Side-chain edits in an antibody Fv modelled against a Bacillus oxidoreductase

The target is a Bacillus oxidoreductase of the short-chain dehydrogenase/reductase family, possibly a single domain of it: MNKLKGKIALVTGASRGIGRSIALHLAQAGALVVVHYSKRKEEAESVVDQIKQDGGSAFAISADLSTFNGINKLYAMMVNLFKNI

The starting Fv, with its heavy and light chains each numbered sequentially, is: VH: EVQLQESGPSLVKPSQTLSLTCSVTGDSVSNLFWSWIRKFPGNKLEYMGYIKISGEIYYHPSLKSRISITRDTSKNQYYLQLNSVTTEDTATYYCASEINGVWGAGTTVTVSS VL: DIVLTQSPATLSVTPGDSVSLSCRASQSVSYNLHWYQQKSHESPRLLIKYADTLVSGIPSRFSGSGSGTDFTLSINSVETEDFGMYFCQQTYSDTYTFGGGTKLEIK

The predicted pose of the binder on its target:
């Protein structure tokens, strides 16, 4: 159940669909899940809320991956998180 | 939802050790990284250090010789010790979960004879 | 340490005014710059993370912009509950640092 304890998982497009399901399962395995979204803030926050209700840890981040600045922002955030493992 | 609460003495004498406790509810201290931050008179904020998910600890270099941060997962608490305090350590001390943006209410510690 | 310089130190405005607060870093912090508000007798509250991401529950009149060394917090149409201290924080380097703060006060 905690096979991913101490790991951070980034799930892009995680506000719905396959991404949402992946995020929930990775959190159940013990990972800290980064729920990435571009526009669906409320849906992404719902995924975070569900993970927390299930006893996991998650947070949401907005980035427009169609732009260089959005990709750089996501990269900077992930580098920052990795140093805290 | 995550909540943090600091506890400990409000008055400590110079040269003694300041010991504070952060009690965490709504998440496990082993799941996130957890911080100690202090605010001096005059509104200056100083990041003191944090405990990583792995349990490894980072200390601000200016404090490294006298600071200790530890956790107790069974009590869901983490702790600050600051040795050899002086009046310059008078501040409001906060524990925080930075990833959630949540801070405790803070506890004011005065270092005075 | 990366020094964060906030300006102005004090900003006096009338409710309804729009304002911008500046934070400049002594070296690039990429997007790893965050904004906090602290009102009297309260703990700090996170407003903006990673330069421009508005935190859930924070009013949309707040926005952030910038990257690298120059960052701005903007408040569109200041409300009376917005008066207080504003701090920037960087988490790019191993040693996290805060700016000196900007006091937003009623004119």
């Amino acid at each position: 159940m905690n096979k991913l304890k101490g790991k951070i998982a980034l799930v892009t497009g995680a506000s719905r669909g396959i991404g949402r399901s992946i995020a929930l399962h990775l959190a159940q395995a013990g990972a800290l899940v980064v729920v990435h979204y571009s526009k669906r803030k409320e849906e992404a926050e719902s995924v975070v809320d569900q993970i927390k209700q299930d006893g996991g840890s998650a947070f949401a981040i907005s980035a427009d991956l169609s732009t260089f600045n959005g990709i750089n922002k996501l990269y900077a955030m992930m580098v920052n998180l990795f140093k805290n493992i | 939802e995550v909540q943090l609460q600091e506890s400990g003495p409000s008055l400590v004498k110079p040269s003694q050790t300041l010991s504070l406790t952060c009690s965490v509810t709504g998440d496990s201290v082993s799941n996130l990284f957890w911080s100690w931050i202090r605010k001096f008179p005059g509104n200056k904020l100083e990041y003191m250090g944090y405990i990583k998910i792995s349990g490894e600890i980072y200390y601000h270099p200016s404090l490294k010789s006298r600071i200790s941060i530890t956790r107790d997962t069974s009590k869901n608490q983490y702790y600050l010790q600051l040795n050899s305090v002086t009046t310059e350590d008078t501040a409001t001390y906060y524990c925080a979960s930075e990833i959630n943006g949540v801070w405790g209410a803070g506890t004011t510690v005065t270092v005075s004879s | 340490d990366i020094v964060l310089t906030q300006s102005p130190a004090t900003l006096s405005v009338t409710p309804g005014d729009s304002v911008s607060l500046s934070c400049r870093a002594s070296q690039s912090v990429s997007y790893n710059l965050h904004w906090y508000q602290q009102k009297s007798h309260e703990s700090p509250r996170l407003l903006i993370k990673y330069a421009d991401t508005l935190v859930s529950g924070i009013p949309s009149r707040f926005s952030g912009s910038g990257s690298g060394t120059d960052f701005t917090l903007s408040i569109n149409s200041v409300e009376t509950e917005d008066f207080g201290m504003y701090f920037c924080q960087q988490t790019y380097s191993d040693t996290y640092t805060f700016g000196g703060g900007t006091k937003l006060e009623i004119k």

All structures here are computed, and every statement about binding is a prediction drawn from a modelled interface rather than a measurement.

One would expect the first candidate, heavy F33L, to bind about as tightly as the starting design. In CDR-H1, F33 rests against target L81 and N84. Leucine reaches N84 but not L81, and heavy Y50 also stops packing against N84. These contacts appear dispensable, and the starting design remains the current lead.

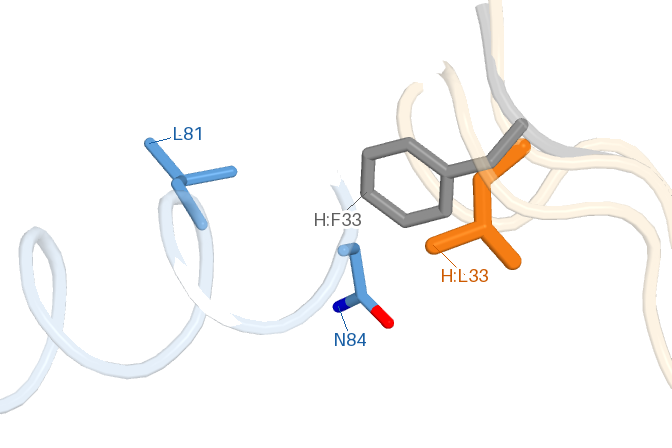
Heavy F33L beside target L81 and N84, with the old side chain in gray, the new one in orange and target residues in blue. Each close-up shows one of several predicted models, with close polar atoms joined by dashes; some don't hold up in repeat predictions, and the text doesn't count them.

If we introduce light Y31R, the model predicts far looser binding. This CDR-L1 tyrosine hydrogen-bonds to target N69 and lies against target N72 and K73, all helical residues. The arginine variant cannot be placed reliably, so its contacts are unknown. Plausibly, a flexible cation beside a lysine is a poor substitute for a flat ring.

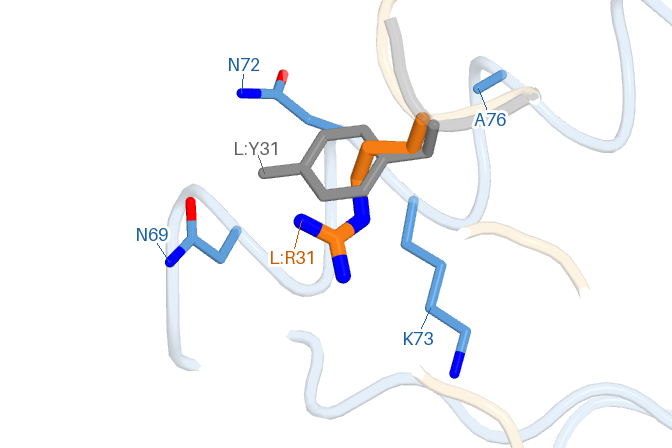
Light Y31R with target N69, N72, K73 and A76.

Light S30Y is classed as reducing predicted affinity. The serine, also in CDR-L1, only grazes target A76, and the variant has no dependable pose. With so little contact to lose, the cost may come from fitting a large ring into the loop.

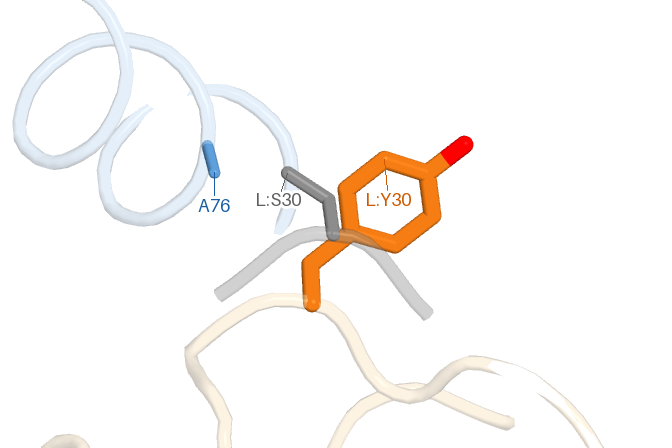
Light S30Y next to target A76.

Heavy I53L likewise weakens predicted affinity. In CDR-H2, I53 forms a backbone-to-backbone hydrogen bond with target N84. Leucine could in principle do the same, yet its binding mode is unresolved. The contacts do not explain the loss, although isoleucine's branch near the backbone may help shape the loop.

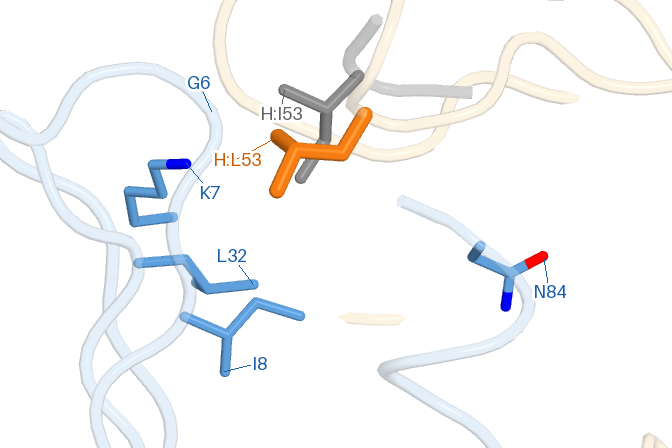
Heavy I53L with target G6, K7, I8, L32 and N84.

The predicted effect of light D52E is that binding gets weaker. D52, in CDR-L2, forms a salt bridge with target K73. Glutamate keeps the charge but adds a methylene, and the model settles on no clear pose. Charge alone seems insufficient, and the reach of the side chain probably matters too.

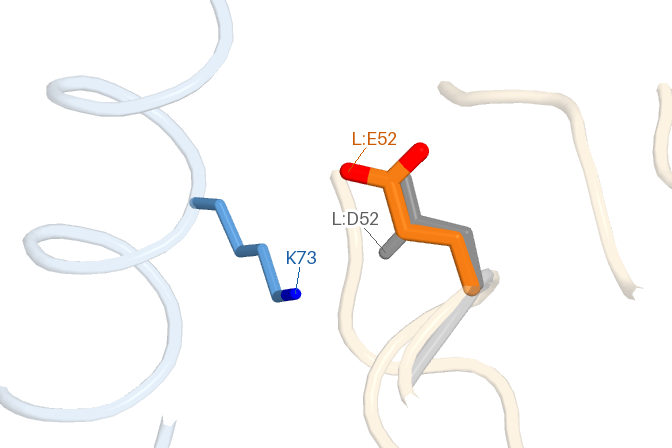
Light D52E near target K73.

One would expect the candidate combining heavy D27S and light D52S to bind more weakly than the current lead. Heavy D27, in CDR-H1, hydrogen-bonds to S57 on a target strand, while light D52 supplies the bridge to target K73. The variant's placement is uncertain. Serine cannot form a salt bridge, which is a reasonable explanation, but the paired edits cannot be judged separately.

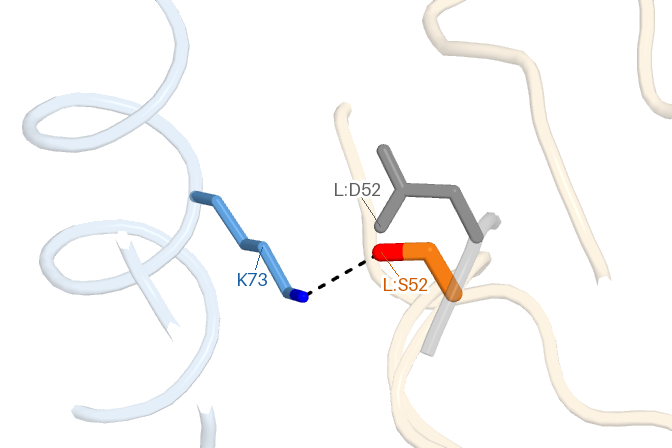
Light D52S near target K73.

With light Y50S, we see much looser predicted binding. This CDR-L2 tyrosine packs against target I61 and M77, spanning a strand and a helix, and hydrogen-bonds to target N80. No trustworthy pose emerges for serine, which is presumably too short either to cover that hydrophobic patch or to reach the asparagine.

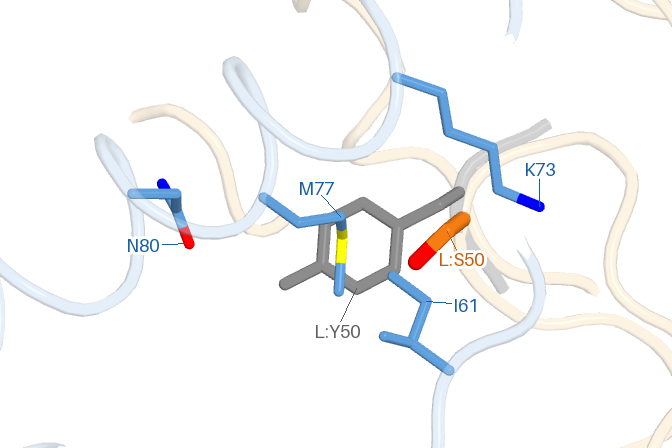
Light Y50S with target I61, K73, M77 and N80.

Light Y50F is also classed as affinity-reducing in the prediction, though less severely. Phenylalanine retains the ring but lacks the hydroxyl that can bond to target N80, and its pose too is uncertain. Together, the two substitutions suggest that both ring and hydroxyl contribute.

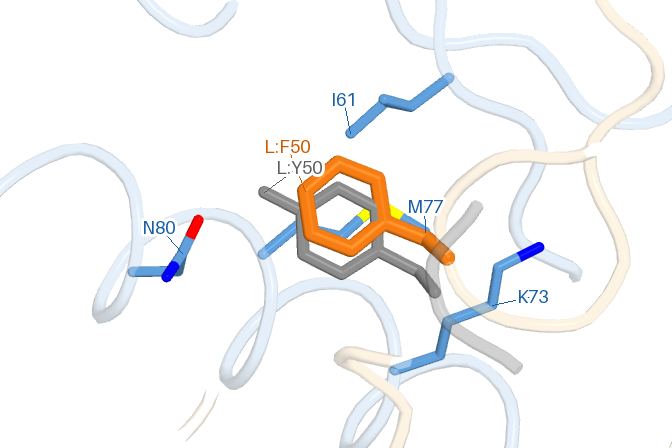
Light Y50F with target I61, K73, M77 and N80.

The pairing of heavy S54T and light S56L greatly weakens predicted affinity. Heavy S54, in CDR-H2, only brushes target I85, whereas light S56, in CDR-L2, hydrogen-bonds to target E45. The variant cannot be positioned with confidence. Leucine would put a nonpolar group beside a carboxylate, and threonine might crowd its loop; either or both could be responsible.

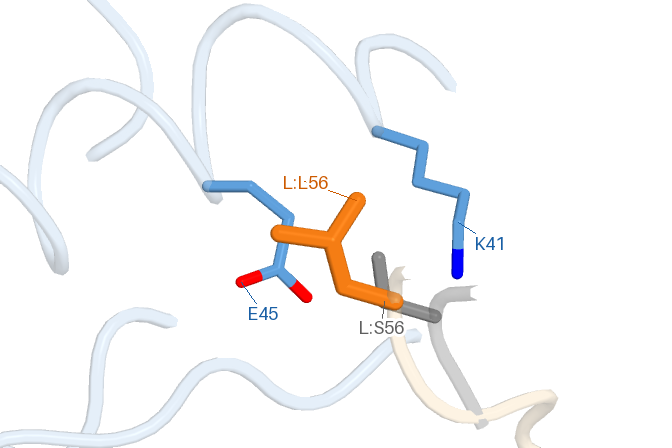
Light S56L with target K41 and E45.

The predicted effect of light Y92L is weaker binding. This CDR-L3 residue hydrogen-bonds to target K83 through its own backbone, and the leucine variant has no reliable pose. A backbone bond does not account for a side-chain preference, so the cause remains open.

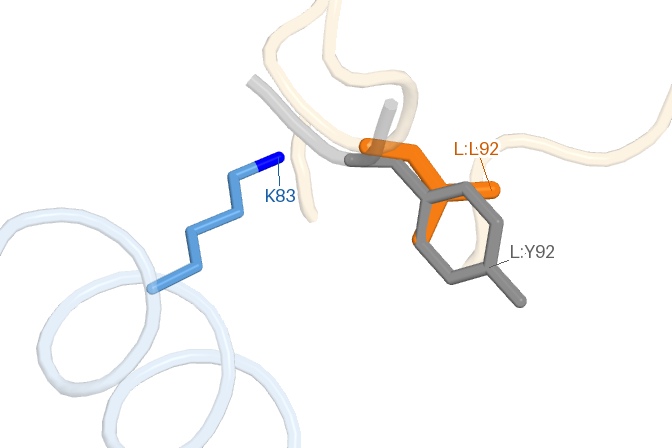
Light Y92L beside target K83.

One would expect light T91S to bind about as tightly as the current lead. Serine preserves the backbone hydrogen bond from this CDR-L3 position to target N80 and also bonds to it through the side chain, while heavy Y50 loses its packing on target N84. Gain and loss may offset each other. None of the edits so far is carried forward.

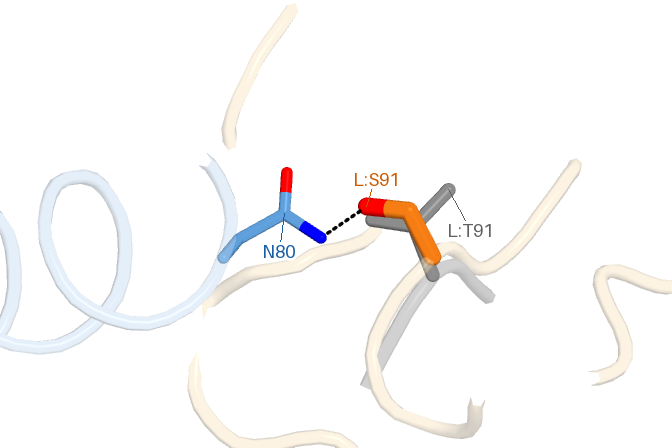
Light T91S beside target N80.

If we introduce light T53D and light V55L together, the model predicts tighter binding. Both lie in CDR-L2. T53 hydrogen-bonds to target K73, whereas D53 engages the neighbouring target strand, packing against I61 and S62 and hydrogen-bonding to both the backbone and the side chain of S62. Position 55 only skims target K41 with either residue, and heavy F33 loses contact with target L81. A short carboxylate suits the donors on this strand, which points to D53, but neither edit is tested alone. Both enter the current lead.

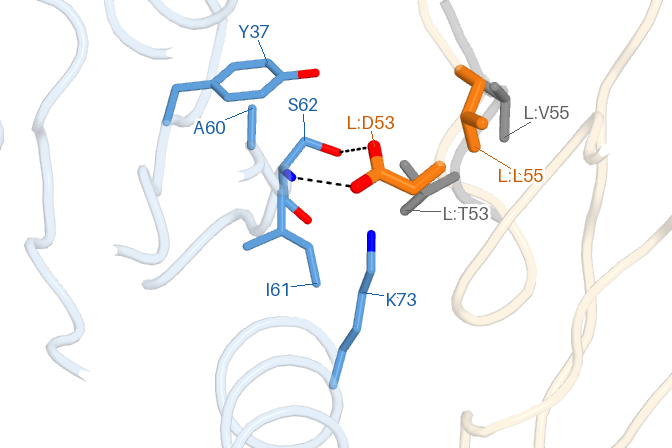
Light T53D and V55L with target Y37, A60, I61, S62 and K73.

The combination of light Y31W and light Y50N is classed as reducing predicted affinity against this new lead. W31 still lies against target N72 and K73 but loses the bond to N69. N50 keeps contact with target M77 while giving up I61 and the bond to N80. Elsewhere, heavy F33 regains target L81, heavy I53 meets target L32, and light N32 shifts from target A76 to N80. Heavy K52 loses its bond to the backbone of target K83, and light D53 no longer packs on target I61. The result fits the earlier preference for tyrosine at light 50, although W31 may share the cost. Neither edit is kept.

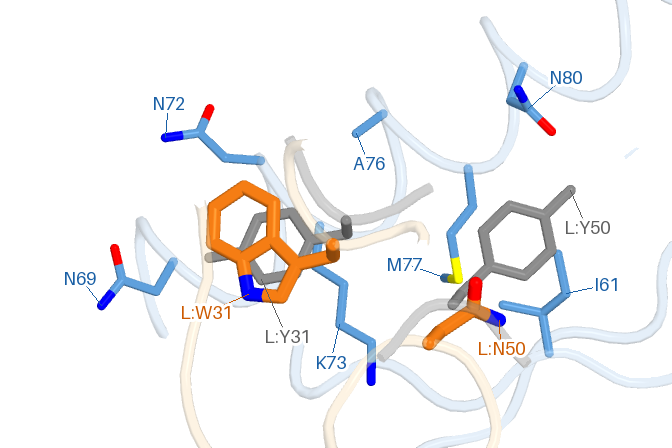
Light Y31W and Y50N with target I61, N69, N72, K73, A76, M77 and N80.

Light D52Y sharply weakens predicted affinity. It replaces the salt-bridge partner of target K73 with a bulky neutral ring, and no convincing pose results. Every candidate that alters this aspartate fares worse, suggesting that the position needs both negative charge and a short side chain.

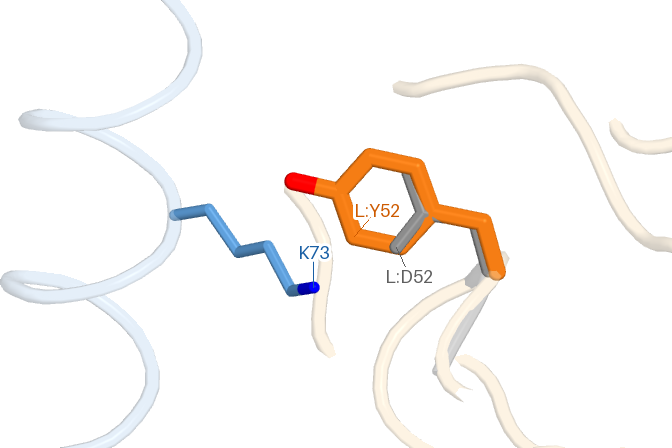
Light D52Y, laid onto the earlier design's pose, near target K73.

The expected effect of heavy D27T is that binding gets stronger. The aspartate's hydrogen bond to target S57 disappears, and threonine makes no persistent target contact, so the contacts do not explain the gain. That bond appears unnecessary, which makes light D52S the more probable cause of the earlier decline alongside heavy D27S, although serine and threonine need not behave alike. T27 joins the current lead.

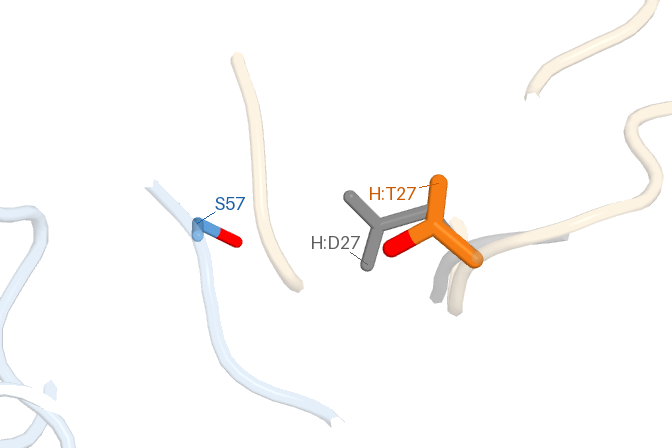
Heavy D27T near target S57.

One would expect light K49Y to bind more tightly than the current lead. This framework lysine, just before CDR-L2, hydrogen-bonds to the backbone of target A60. Tyrosine keeps such a bond and also packs along target F59, A60 and I61, while light D53 gains packing against target S62. The ring probably helps by covering a hydrophobic stretch of strand without sacrificing the polar contact. The edit is retained.

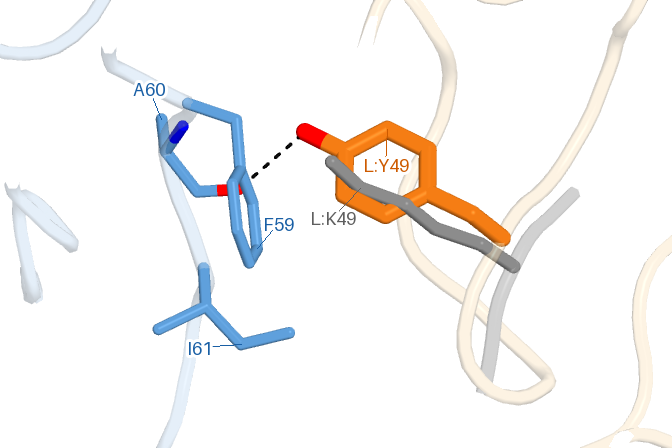
Light K49Y with target F59, A60 and I61.

The best design overall therefore carries heavy D27T and light K49Y, T53D and V55L. It is predicted to bind far better than the starting design, and its interface is modelled with confidence. Its sequence is: VH: EVQLQESGPSLVKPSQTLSLTCSVTGTSVSNLFWSWIRKFPGNKLEYMGYIKISGEIYYHPSLKSRISITRDTSKNQYYLQLNSVTTEDTATYYCASEINGVWGAGTTVTVSS VL: DIVLTQSPATLSVTPGDSVSLSCRASQSVSYNLHWYQQKSHESPRLLIYYADDLLSGIPSRFSGSGSGTDFTLSINSVETEDFGMYFCQQTYSDTYTFGGGTKLEIK

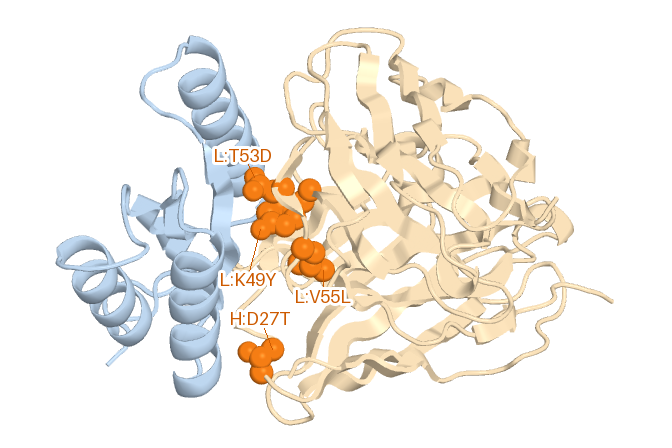
The whole final complex, with the target in pale blue, the binder in pale orange and the side chains that differ from the start as orange spheres.

Against this target, the predictions favor an interface centred on light CDR-L2 and the framework residue before it. Tyrosines at light 49 and 50 cover target F59, I61 and M77 while bonding to the backbone of target A60 and to target N80. A short acid at light 52 pairs with target K73. In the final model, light D53, introduced together with L55, also bridges to K73 and hydrogen-bonds to target Y37 and S62. Light Y31 provides a ring against target N72 and K73. Heavy CDR-H2 and light CDR-L3 hold target N80 and the K83 to I85 end of the chain, often through backbone bonds, with isoleucine preferred to leucine at heavy 53 and tyrosine to leucine at light 92. Heavy 33 tolerates leucine, light 91 tolerates serine, and heavy 27 does better as threonine than as aspartate.

The predictions disfavor lengthening or neutralising light D52, removing the ring or hydroxyl of light Y50, placing arginine at light 31 or a large ring at light 30, and combining heavy S54T with light S56L. Because those variants lack reliable poses, the direction of each preference is better supported than its structural explanation.